# A Nanobody Against a CheW-Like Domain-Containing Protein

The target was a CheW-like domain-containing protein from Spirochaetota.

Target sequence: MENSEIIDSLKSNQSSPPEDVNVKTGEKFVIVLIGEKKFALPELIVQEIIIENEIHYLPFTPHYIRGLINRQGEPYSVVDLQILFSNQMLEAKKFVILRNSVDKMSFIISDILKIVFINSNDIHFIKDQNDKDAYFHSSITHENDEIPVVDVQKIVIRIQDDLE

Starting design, a nanobody numbered sequentially along its chain: QVQLVESGGGLVQAGGSLRLSCAASGYTFRLLRMGWFRQAPGKEREGVAAMRIRRGSTLYADSVKGRFTISRDKGKNTVYLQMDSLKPEDTATYYCAALFRSSKDFLELQWGQGTQVTVSS

Structure prediction before any mutation:
């Protein structure tokens, strides 16, 4: 226990805020282009980005599930976020492979723009009520641009519900 | 791996009926959807009828609504397609298909080998 934490032993409700004043509080995001619009993904849920020329058709699925792509011999479902957001199919050949282990999934994207660290002060929670089509619970400010963060958990839940 | 076994195809006169069945078997899988597709010579495979296994809801192609009925056997991984008021344009190879989650949670599709339905005028 550091000596600074000895002083904090007098109360845990006042207990040391993070003593890491030199460590910026924030998160990393991958900024992607879907069509002409920017979206942010938490970097921790991005496994990799691949290029694939063929999406293998998969019947019995909602139309926002475009089919399957092959990632190193493993089938990953292709989720088209542009269909979910605006009911328009995305024409692209780049895919974000998600780290989520349930329903091995990918997002079709137009491009990856950058990976950025965003201070917590620049992460804004959206006060969106229980709108069933709202797939964003936050946005980030980066270079005077406000970029919505995709709520991946909400998308996973919708997919599971629609497939059941 | 999941295997699909179809049965019930054959030759029938227009206005007649046939009943197709499709049984799914295999190791460690969870069925999500089952249904039938058909393919006439020189045409693309088209959807005919489908069922959500857990919820039981059904979907039909417009061309077969009111004539075809998809159903399931409770407690078995078997679906049926009752085909009534058959027309010559229903002539095709009928394929069963199953969408399932494998033991590794991959979303997978399996096809049957197909069964021929021929409707004579």

All structures and outcomes here were computed, not measured: "ahead" or "behind" reflects how a structure prediction model rated each variant's interface with the target.

## Gly35Ser

The first change was made to the starting design, which served as the first parent sequence. Gly35 sat in CDR1 and only grazed the target's Phe60. Serine added a small polar side chain where there had been none.

The variant came out far behind in the prediction, and the parent sequence stayed as it was. The model settled on no reliable placement for Ser35, so there were no new contacts to read. One plausible reason is size: there may have been no room for even a small side chain here.

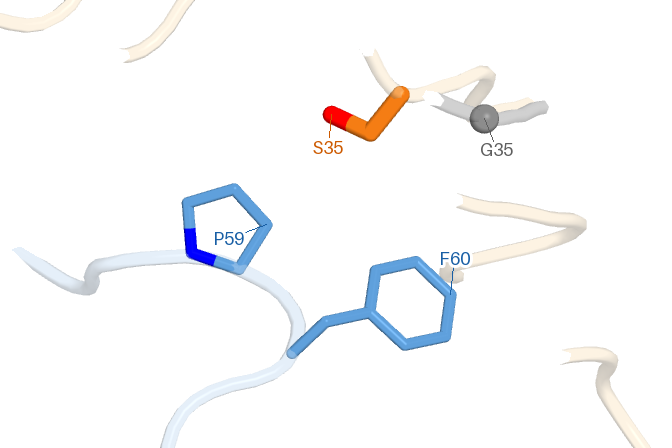
Close-up of Gly35Ser with the target's Pro59 and Phe60; the old side chain is gray, the new one orange and the target's residues blue. In every panel, a dashed line is a polar contact in that particular model; a bond that most other predictions lack is treated as absent in the text.

## Asp105Ala

Asp105, in CDR3, lay loosely near the target's Asp103 and Lys104. Alanine removed its charge and most of its side chain.

This variant came out behind in the prediction and was not kept. Ala105 stayed only lightly in touch with Lys104, while larger differences appeared around it. The binder's Phe106 left the target's Glu74 and Pro75 for Asp103 and Ile159, Leu107 reached Ile65, and Arg52 lost a hydrogen bond to the backbone of Asp161. The disturbed neighbors may have mattered more than the slight contact at 105 itself.

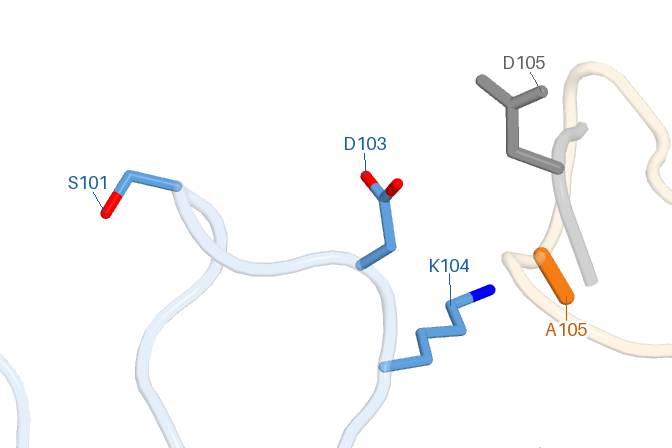
Close-up of Asp105Ala with the target's Ser101, Asp103 and Lys104.

## Asp105Arg

The same aspartate, in the same parent sequence, was next replaced by arginine, which is longer and carries the opposite charge.

Again the variant came out behind in the prediction, so the starting design remained the parent sequence. Arg105 did find a contact, lying against the target's Pro75, and the binder's Arg33 gained a hydrogen bond to the backbone of Leu163. In exchange, Phe106 lost Glu74 and Trp111 lost Pro59. As with alanine, the likelier cost was in the neighbors' contacts.

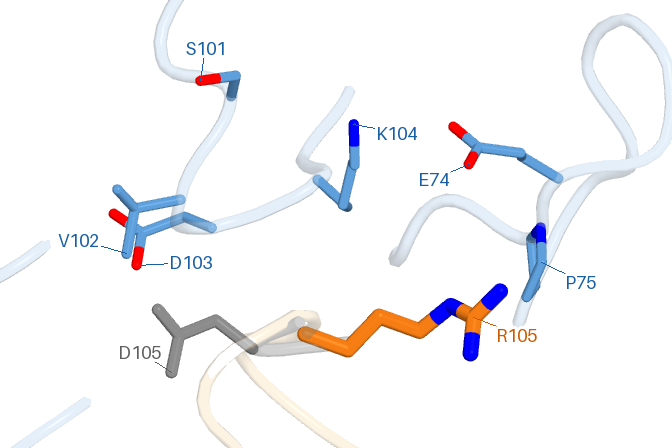
Close-up of Asp105Arg with the target's Glu74, Pro75, Ser101, Val102, Asp103 and Lys104.

## Arg33Lys with Arg52Ser

Two arginines were changed together. Arg33, in CDR1, rested on the target's Phe60 and hydrogen-bonded to the backbone of Phe60 and Asp162. Arg52, in CDR2, hydrogen-bonded to the backbone of Asp161 and Asp162.

The pair came out ahead in the prediction, and both changes were carried into a new parent sequence. Lys33 kept Phe60 and the bond to the backbone of Asp162, and added contact with Leu163. Ser52 now bonded to the backbone of Glu164, while Trp111 lost Pro59. Neither arginine had formed a salt bridge with the target, so smaller polar side chains may have served equally well. Which change helped was not separated.

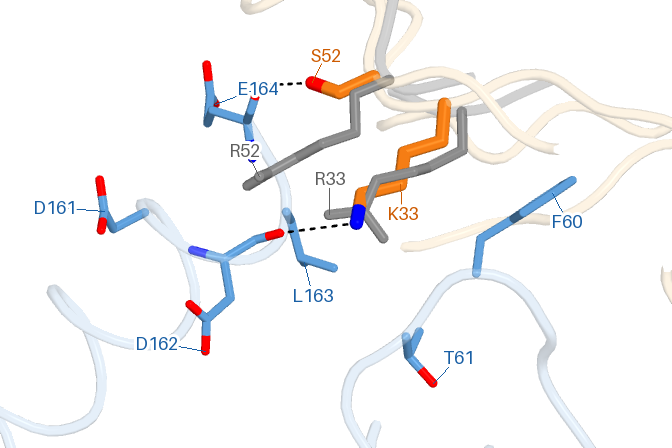
Close-up of Arg33Lys and Arg52Ser with the target's Phe60, Thr61, Asp161, Asp162, Leu163 and Glu164.

## Ala97Thr with Asp105Glu

Both changes fell in CDR3. Ala97 sat against the target's Phe60, and Asp105 lightly touched Ser101, Val102, Asp103 and Lys104. Each replacement was somewhat larger than the original.

The variant came out far behind in the prediction, and neither change was kept. Thr97 still met Phe60, and Glu105 kept light contact with Val102 and Lys104, but the binder's Leu109 lost Phe60. Crowding from the added bulk is possible, though the contacts show too little to settle it, and the two changes were never told apart.

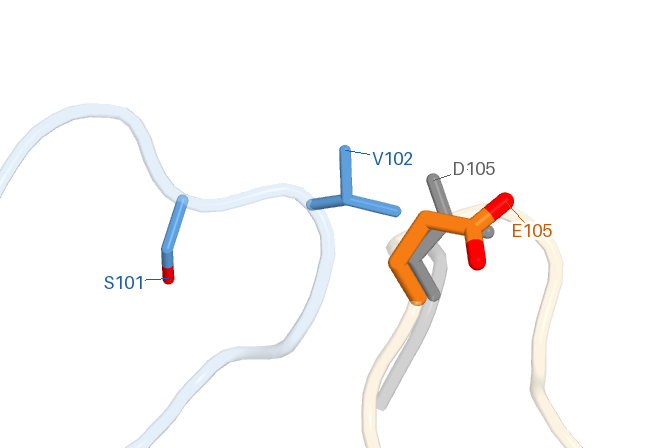
Close-up of Asp105Glu with the target's Ser101 and Val102.

## Phe100Tyr

Phe100, in CDR3, had no lasting contact with the target. Tyrosine kept the aromatic ring and added a hydroxyl group.

This variant came out ahead in the prediction, and Tyr100 joined the parent sequence. The new side chain had no lasting target contact either. Nearby, the backbone of the binder's Lys104 formed a hydrogen bond to the target's Lys104, and the binder's Asp105 came close to the target's Asp103, two like charges that should repel. The contacts do not clearly explain the gain.

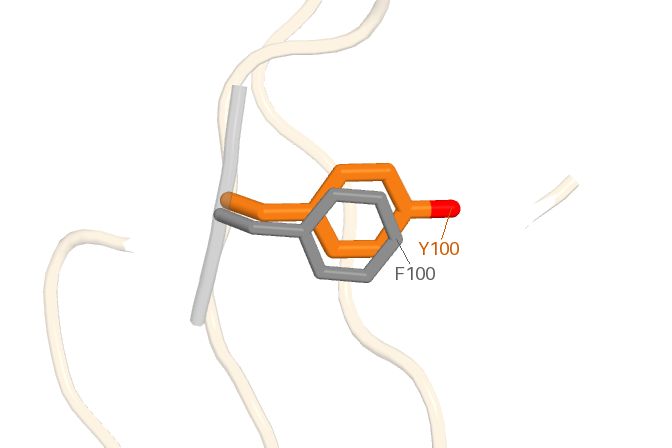
Close-up of Phe100Tyr, with no target residue close enough to be drawn.

## Asp105Ala Again

The alanine change was repeated in the newer parent sequence, where Asp105 now faced the like charge of the target's Asp103. On paper, removing that charge should have relieved some repulsion.

The variant came out far behind in the prediction, and Asp105 stayed. Ala105 lay against the target's Lys104, but the whole binding pose shifted. Leu32 moved onto Glu164, Arg55 bonded to the backbone of Glu164, and Phe106 exchanged Glu74 and Pro75 for Gln160. Lys33 lost its bond to the backbone of Asp162. Any relief in charge was probably outweighed by these rearrangements.

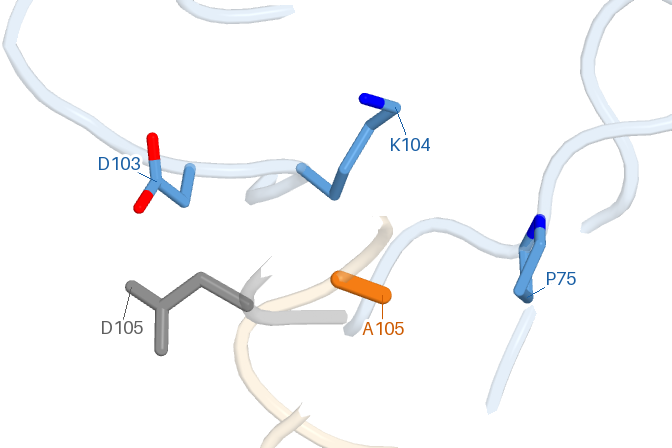
Close-up of Asp105Ala in the newer parent sequence, with the target's Pro75, Asp103 and Lys104.

## Arg101Leu

Arg101, in CDR3, formed a salt bridge with the target's Asp103. Leucine offered a nonpolar side chain instead.

The result came out far behind in the prediction, leaving the parent sequence unchanged. Leu101 made no lasting contact with the target. The hydrogen bond from the backbone of the binder's Lys104 disappeared, and Asp105 no longer sat close to the target's Asp103. The simplest inference is that an uncharged side chain could not replace the pairing with Asp103.

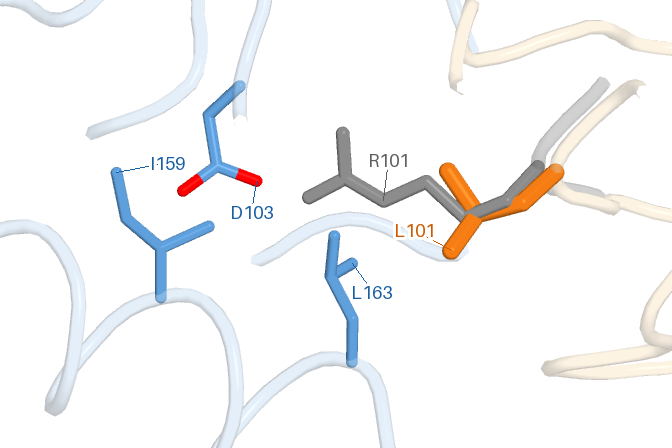
Close-up of Arg101Leu with the target's Asp103, Ile159 and Leu163.

## Ala98Tyr

Ala98, in CDR3, only brushed the target's Phe60. Tyrosine brought a large aromatic side chain that might have been expected to engage that ring.

Instead, the variant came out far behind in the prediction, and Ala98 was retained. Tyr98 touched Phe60 no more firmly than alanine had. Arg101 gained a salt bridge with Glu164, but Leu109 lost Leu58, and the backbone bond from the binder's Lys104 was gone. The extra bulk may have disturbed the loop without earning a contact of its own.

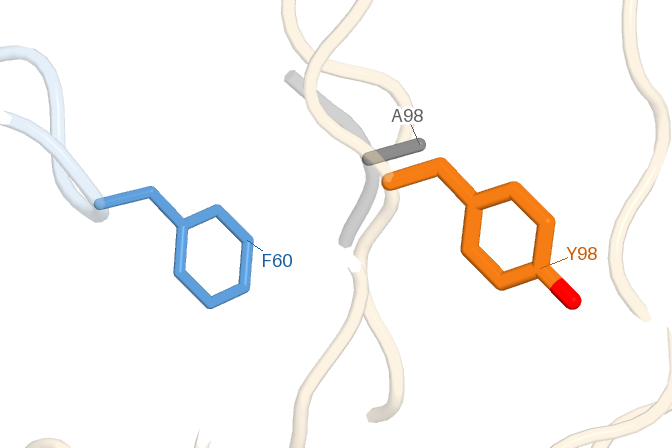
Close-up of Ala98Tyr with the target's Phe60.

## Leu32Thr

Leu32, in CDR1, made a nonpolar contact with the target's Leu163. Threonine was smaller and more polar.

The variant came out far behind in the prediction, and leucine remained. Thr32 hydrogen-bonded to the backbone of Leu163 and touched Glu164. Lys33 also reached Glu164, and Phe37 reached Tyr57. Against these gains, Arg55 lost its packing on Glu164, Leu99 lost Phe60, and the backbone bond from the binder's Lys104 vanished. A polar side chain was probably a poorer match for Leu163, even with a new hydrogen bond.

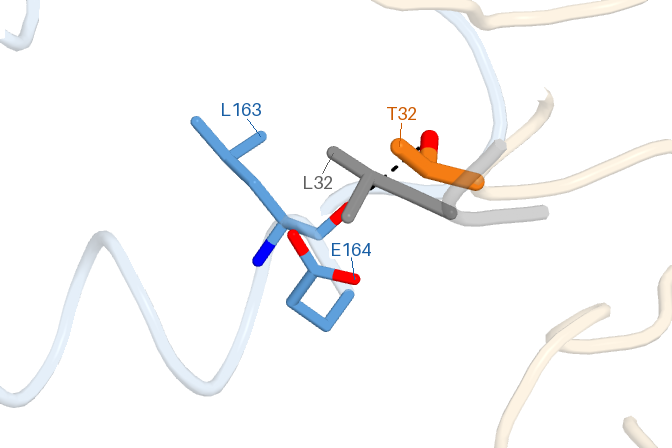
Close-up of Leu32Thr with the target's Leu163 and Glu164.

## Leu109Pro

Leu109, near the end of CDR3, lay against the target's Leu58, Pro59 and Phe60. Proline was also nonpolar, but smaller and more rigid.

This variant came out ahead in the prediction, and Pro109 entered the parent sequence. It kept Leu58 and Pro59 but gave up Phe60. Phe37 and Trp111 both gained contact with the target's Tyr57, while Arg55 lost its packing on Asp161 and the backbone bond from the binder's Lys104 was lost. The added aromatic contacts with Tyr57 may have contributed.

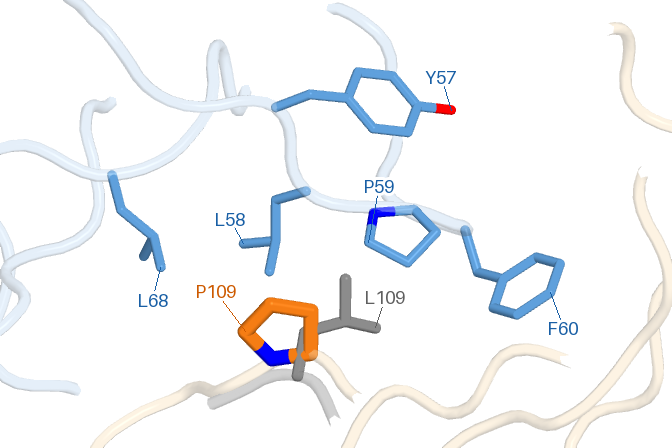
Close-up of Leu109Pro with the target's Tyr57, Leu58, Pro59, Phe60 and Leu68.

## Asp105Gly

Position 105 was changed once more. In this parent sequence Asp105 lightly touched the target's Val102, Asp103 and Lys104, and glycine removed the side chain altogether.

The variant came out level with the parent sequence in the prediction, so Asp105 was kept. Gly105 had the same three light contacts, and no neighbor gained or lost any. That fits the idea that the side chain itself did little here, and that the earlier setbacks at 105 came with changes around it.

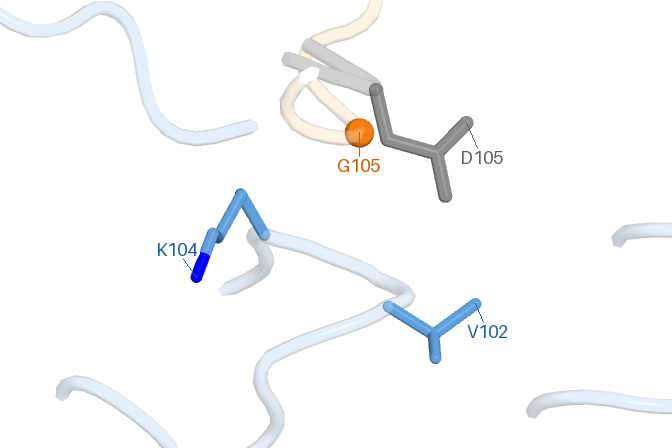
Close-up of Asp105Gly with the target's Val102 and Lys104.

## Ala97Ile

Ala97, in CDR3, nestled against the target's Pro59 and Phe60. Isoleucine was equally nonpolar but considerably larger.

The variant came out far behind in the prediction, and alanine stayed. Ile97 barely reached the target's Leu58, and the binding pose shifted. Lys33 lost its bond to the backbone of Asp162, Arg55 lost its bond to the backbone of Asp161, and Phe37 lost Phe60. Since the nonpolar character was preserved, size is the likelier problem.

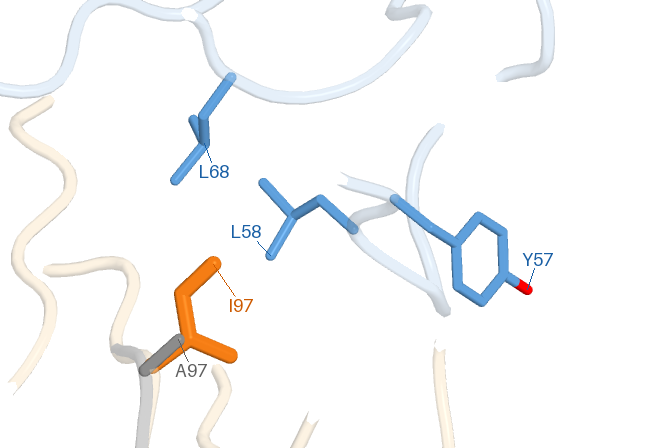
Close-up of Ala97Ile, the old binder laid onto the new pose, with the target's Tyr57, Leu58 and Leu68.

## Pro109Tyr

Pro109 rested on the target's Leu58 and Pro59. Tyrosine was far larger and aromatic, with a polar hydroxyl group.

The variant came out behind in the prediction, and proline was retained. Tyr109 held both contacts and added Leu68, yet Trp111 lost Pro59. The larger ring may have crowded its neighbor, so that a wider reach at one position brought no overall benefit.

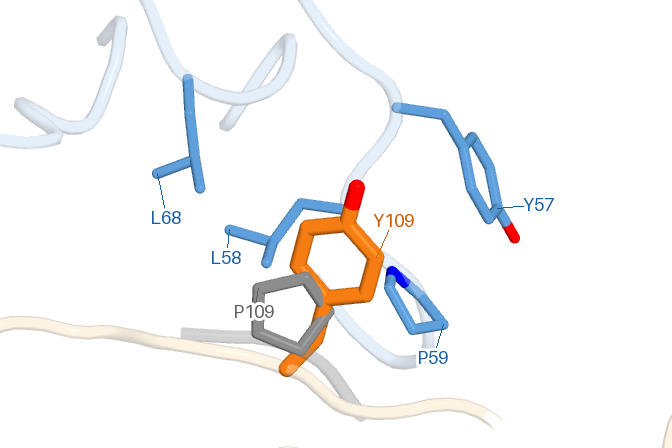
Close-up of Pro109Tyr with the target's Tyr57, Leu58, Pro59 and Leu68.

## Leu32Asp

Leu32 still covered the target's Leu163. Aspartate put a negative charge in its place.

The variant came out far behind in the prediction, and Leu32 was kept. Asp32 hardly met Leu163, and the model placed the binder in a different pose. A charged side chain was probably a poor partner for a nonpolar leucine.

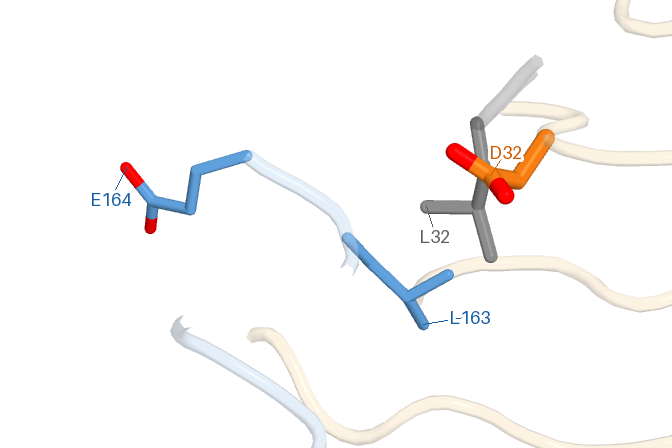
Close-up of Leu32Asp with the target's Leu163 and Glu164.

## Leu99Tyr with Glu108Ala

Two CDR3 residues changed together. Leu99 lay against the target's Leu58, Phe60 and Thr61, and Glu108 lay against Pro75.

The pair came out far behind in the prediction, and neither change was kept. No reliable pose emerged, so the new contacts cannot be interpreted. Tyrosine's bulk may have been a poor fit at 99, but the loss of Glu108 could also have contributed.

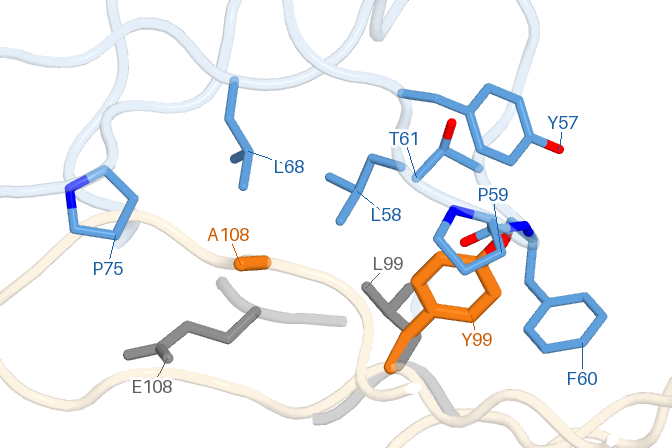
Close-up of Leu99Tyr and Glu108Ala, the variant laid onto the earlier design's pose, with the target's Tyr57, Leu58, Pro59, Phe60, Thr61, Leu68 and Pro75.

## Leu99Val with Glu108Leu

The same two positions were changed again, this time to valine, slightly smaller than leucine, and to leucine, nonpolar where glutamate had been charged.

This variant came out behind in the prediction, leaving the parent sequence in place. Val99 only skimmed Leu58 and Pro59, whereas Leu108 kept Pro75. The binder's Asp105 gained a salt bridge with the target's Lys104, and Phe106 exchanged Glu74, Pro75 and Tyr76 for Asp103 and Ile159. Valine's shorter reach may have weakened the nonpolar contact, though the two changes were not separated.

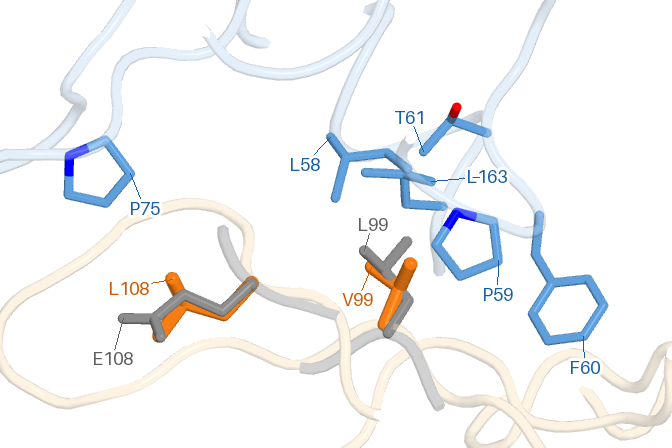
Close-up of Leu99Val and Glu108Leu with the target's Leu58, Pro59, Phe60, Thr61, Pro75 and Leu163.

## Arg101Thr with Leu107Asn

Arg101 held its salt bridge with the target's Asp103, and Leu107, also in CDR3, lay against Leu58 and Leu163. Threonine removed a charge, and asparagine replaced a nonpolar side chain with a polar one.

The pair came out far behind in the prediction and was not kept. Neither new residue had a reliable placement. Losing the charge pairing, the nonpolar contact or both could account for this.

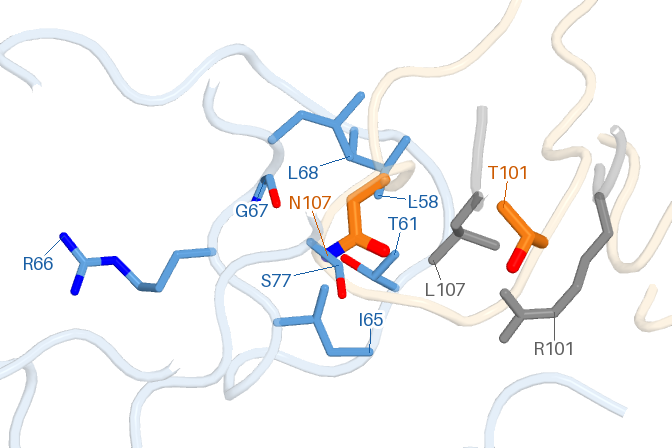
Close-up of Arg101Thr and Leu107Asn, the variant laid onto the earlier design's pose, with the target's Leu58, Thr61, Ile65, Arg66, Gly67, Leu68 and Ser77.

## The Overall Best Design

The best design carried Arg33Lys, Arg52Ser, Phe100Tyr and Leu109Pro, and came out far ahead of the starting design in the prediction.

Final sequence: QVQLVESGGGLVQAGGSLRLSCAASGYTFRLLKMGWFRQAPGKEREGVAAMSIRRGSTLYADSVKGRFTISRDKGKNTVYLQMDSLKPEDTATYYCAALYRSSKDFLEPQWGQGTQVTVSS

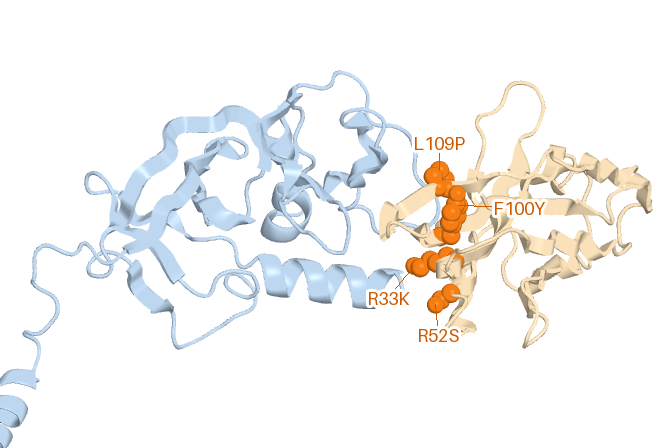
The whole final complex, with the target pale blue, the binder pale orange and the side chains that differ from the start as orange spheres.

## What This Target Wanted from a Binder

The predictions favored a nonpolar center. Leu32 met the target's Leu163, and both polar replacements came out far behind. Leu99, Leu107 and Pro109 covered Leu58 and its neighbors, with Phe37 and Trp111 alongside. Leucine looked best at 99 and 107, though those positions were tested only in pairs. At 109, compact proline was favored over both leucine and tyrosine.

Around that center, positive charges faced acidic residues: Arg30 and Arg54 met Glu164, Arg55 met Asp161, and Arg101 met Asp103. Only Arg101 was tested, and losing it was costly both alone and in a pair. At 33 and 52, lysine and serine together were favored over two arginines, bonding to the target's backbone.

Small residues were favored at 35, 97 and 98, where every larger side chain came out far behind, although threonine at 97 was tested only alongside another change. At 105, nothing surpassed aspartate, and only glycine matched it. The benefit of Tyr100 remained unexplained. Above all, the predictions advised against adding bulk at the tight positions, putting polar groups against Leu163, or giving up the charge that faced Asp103.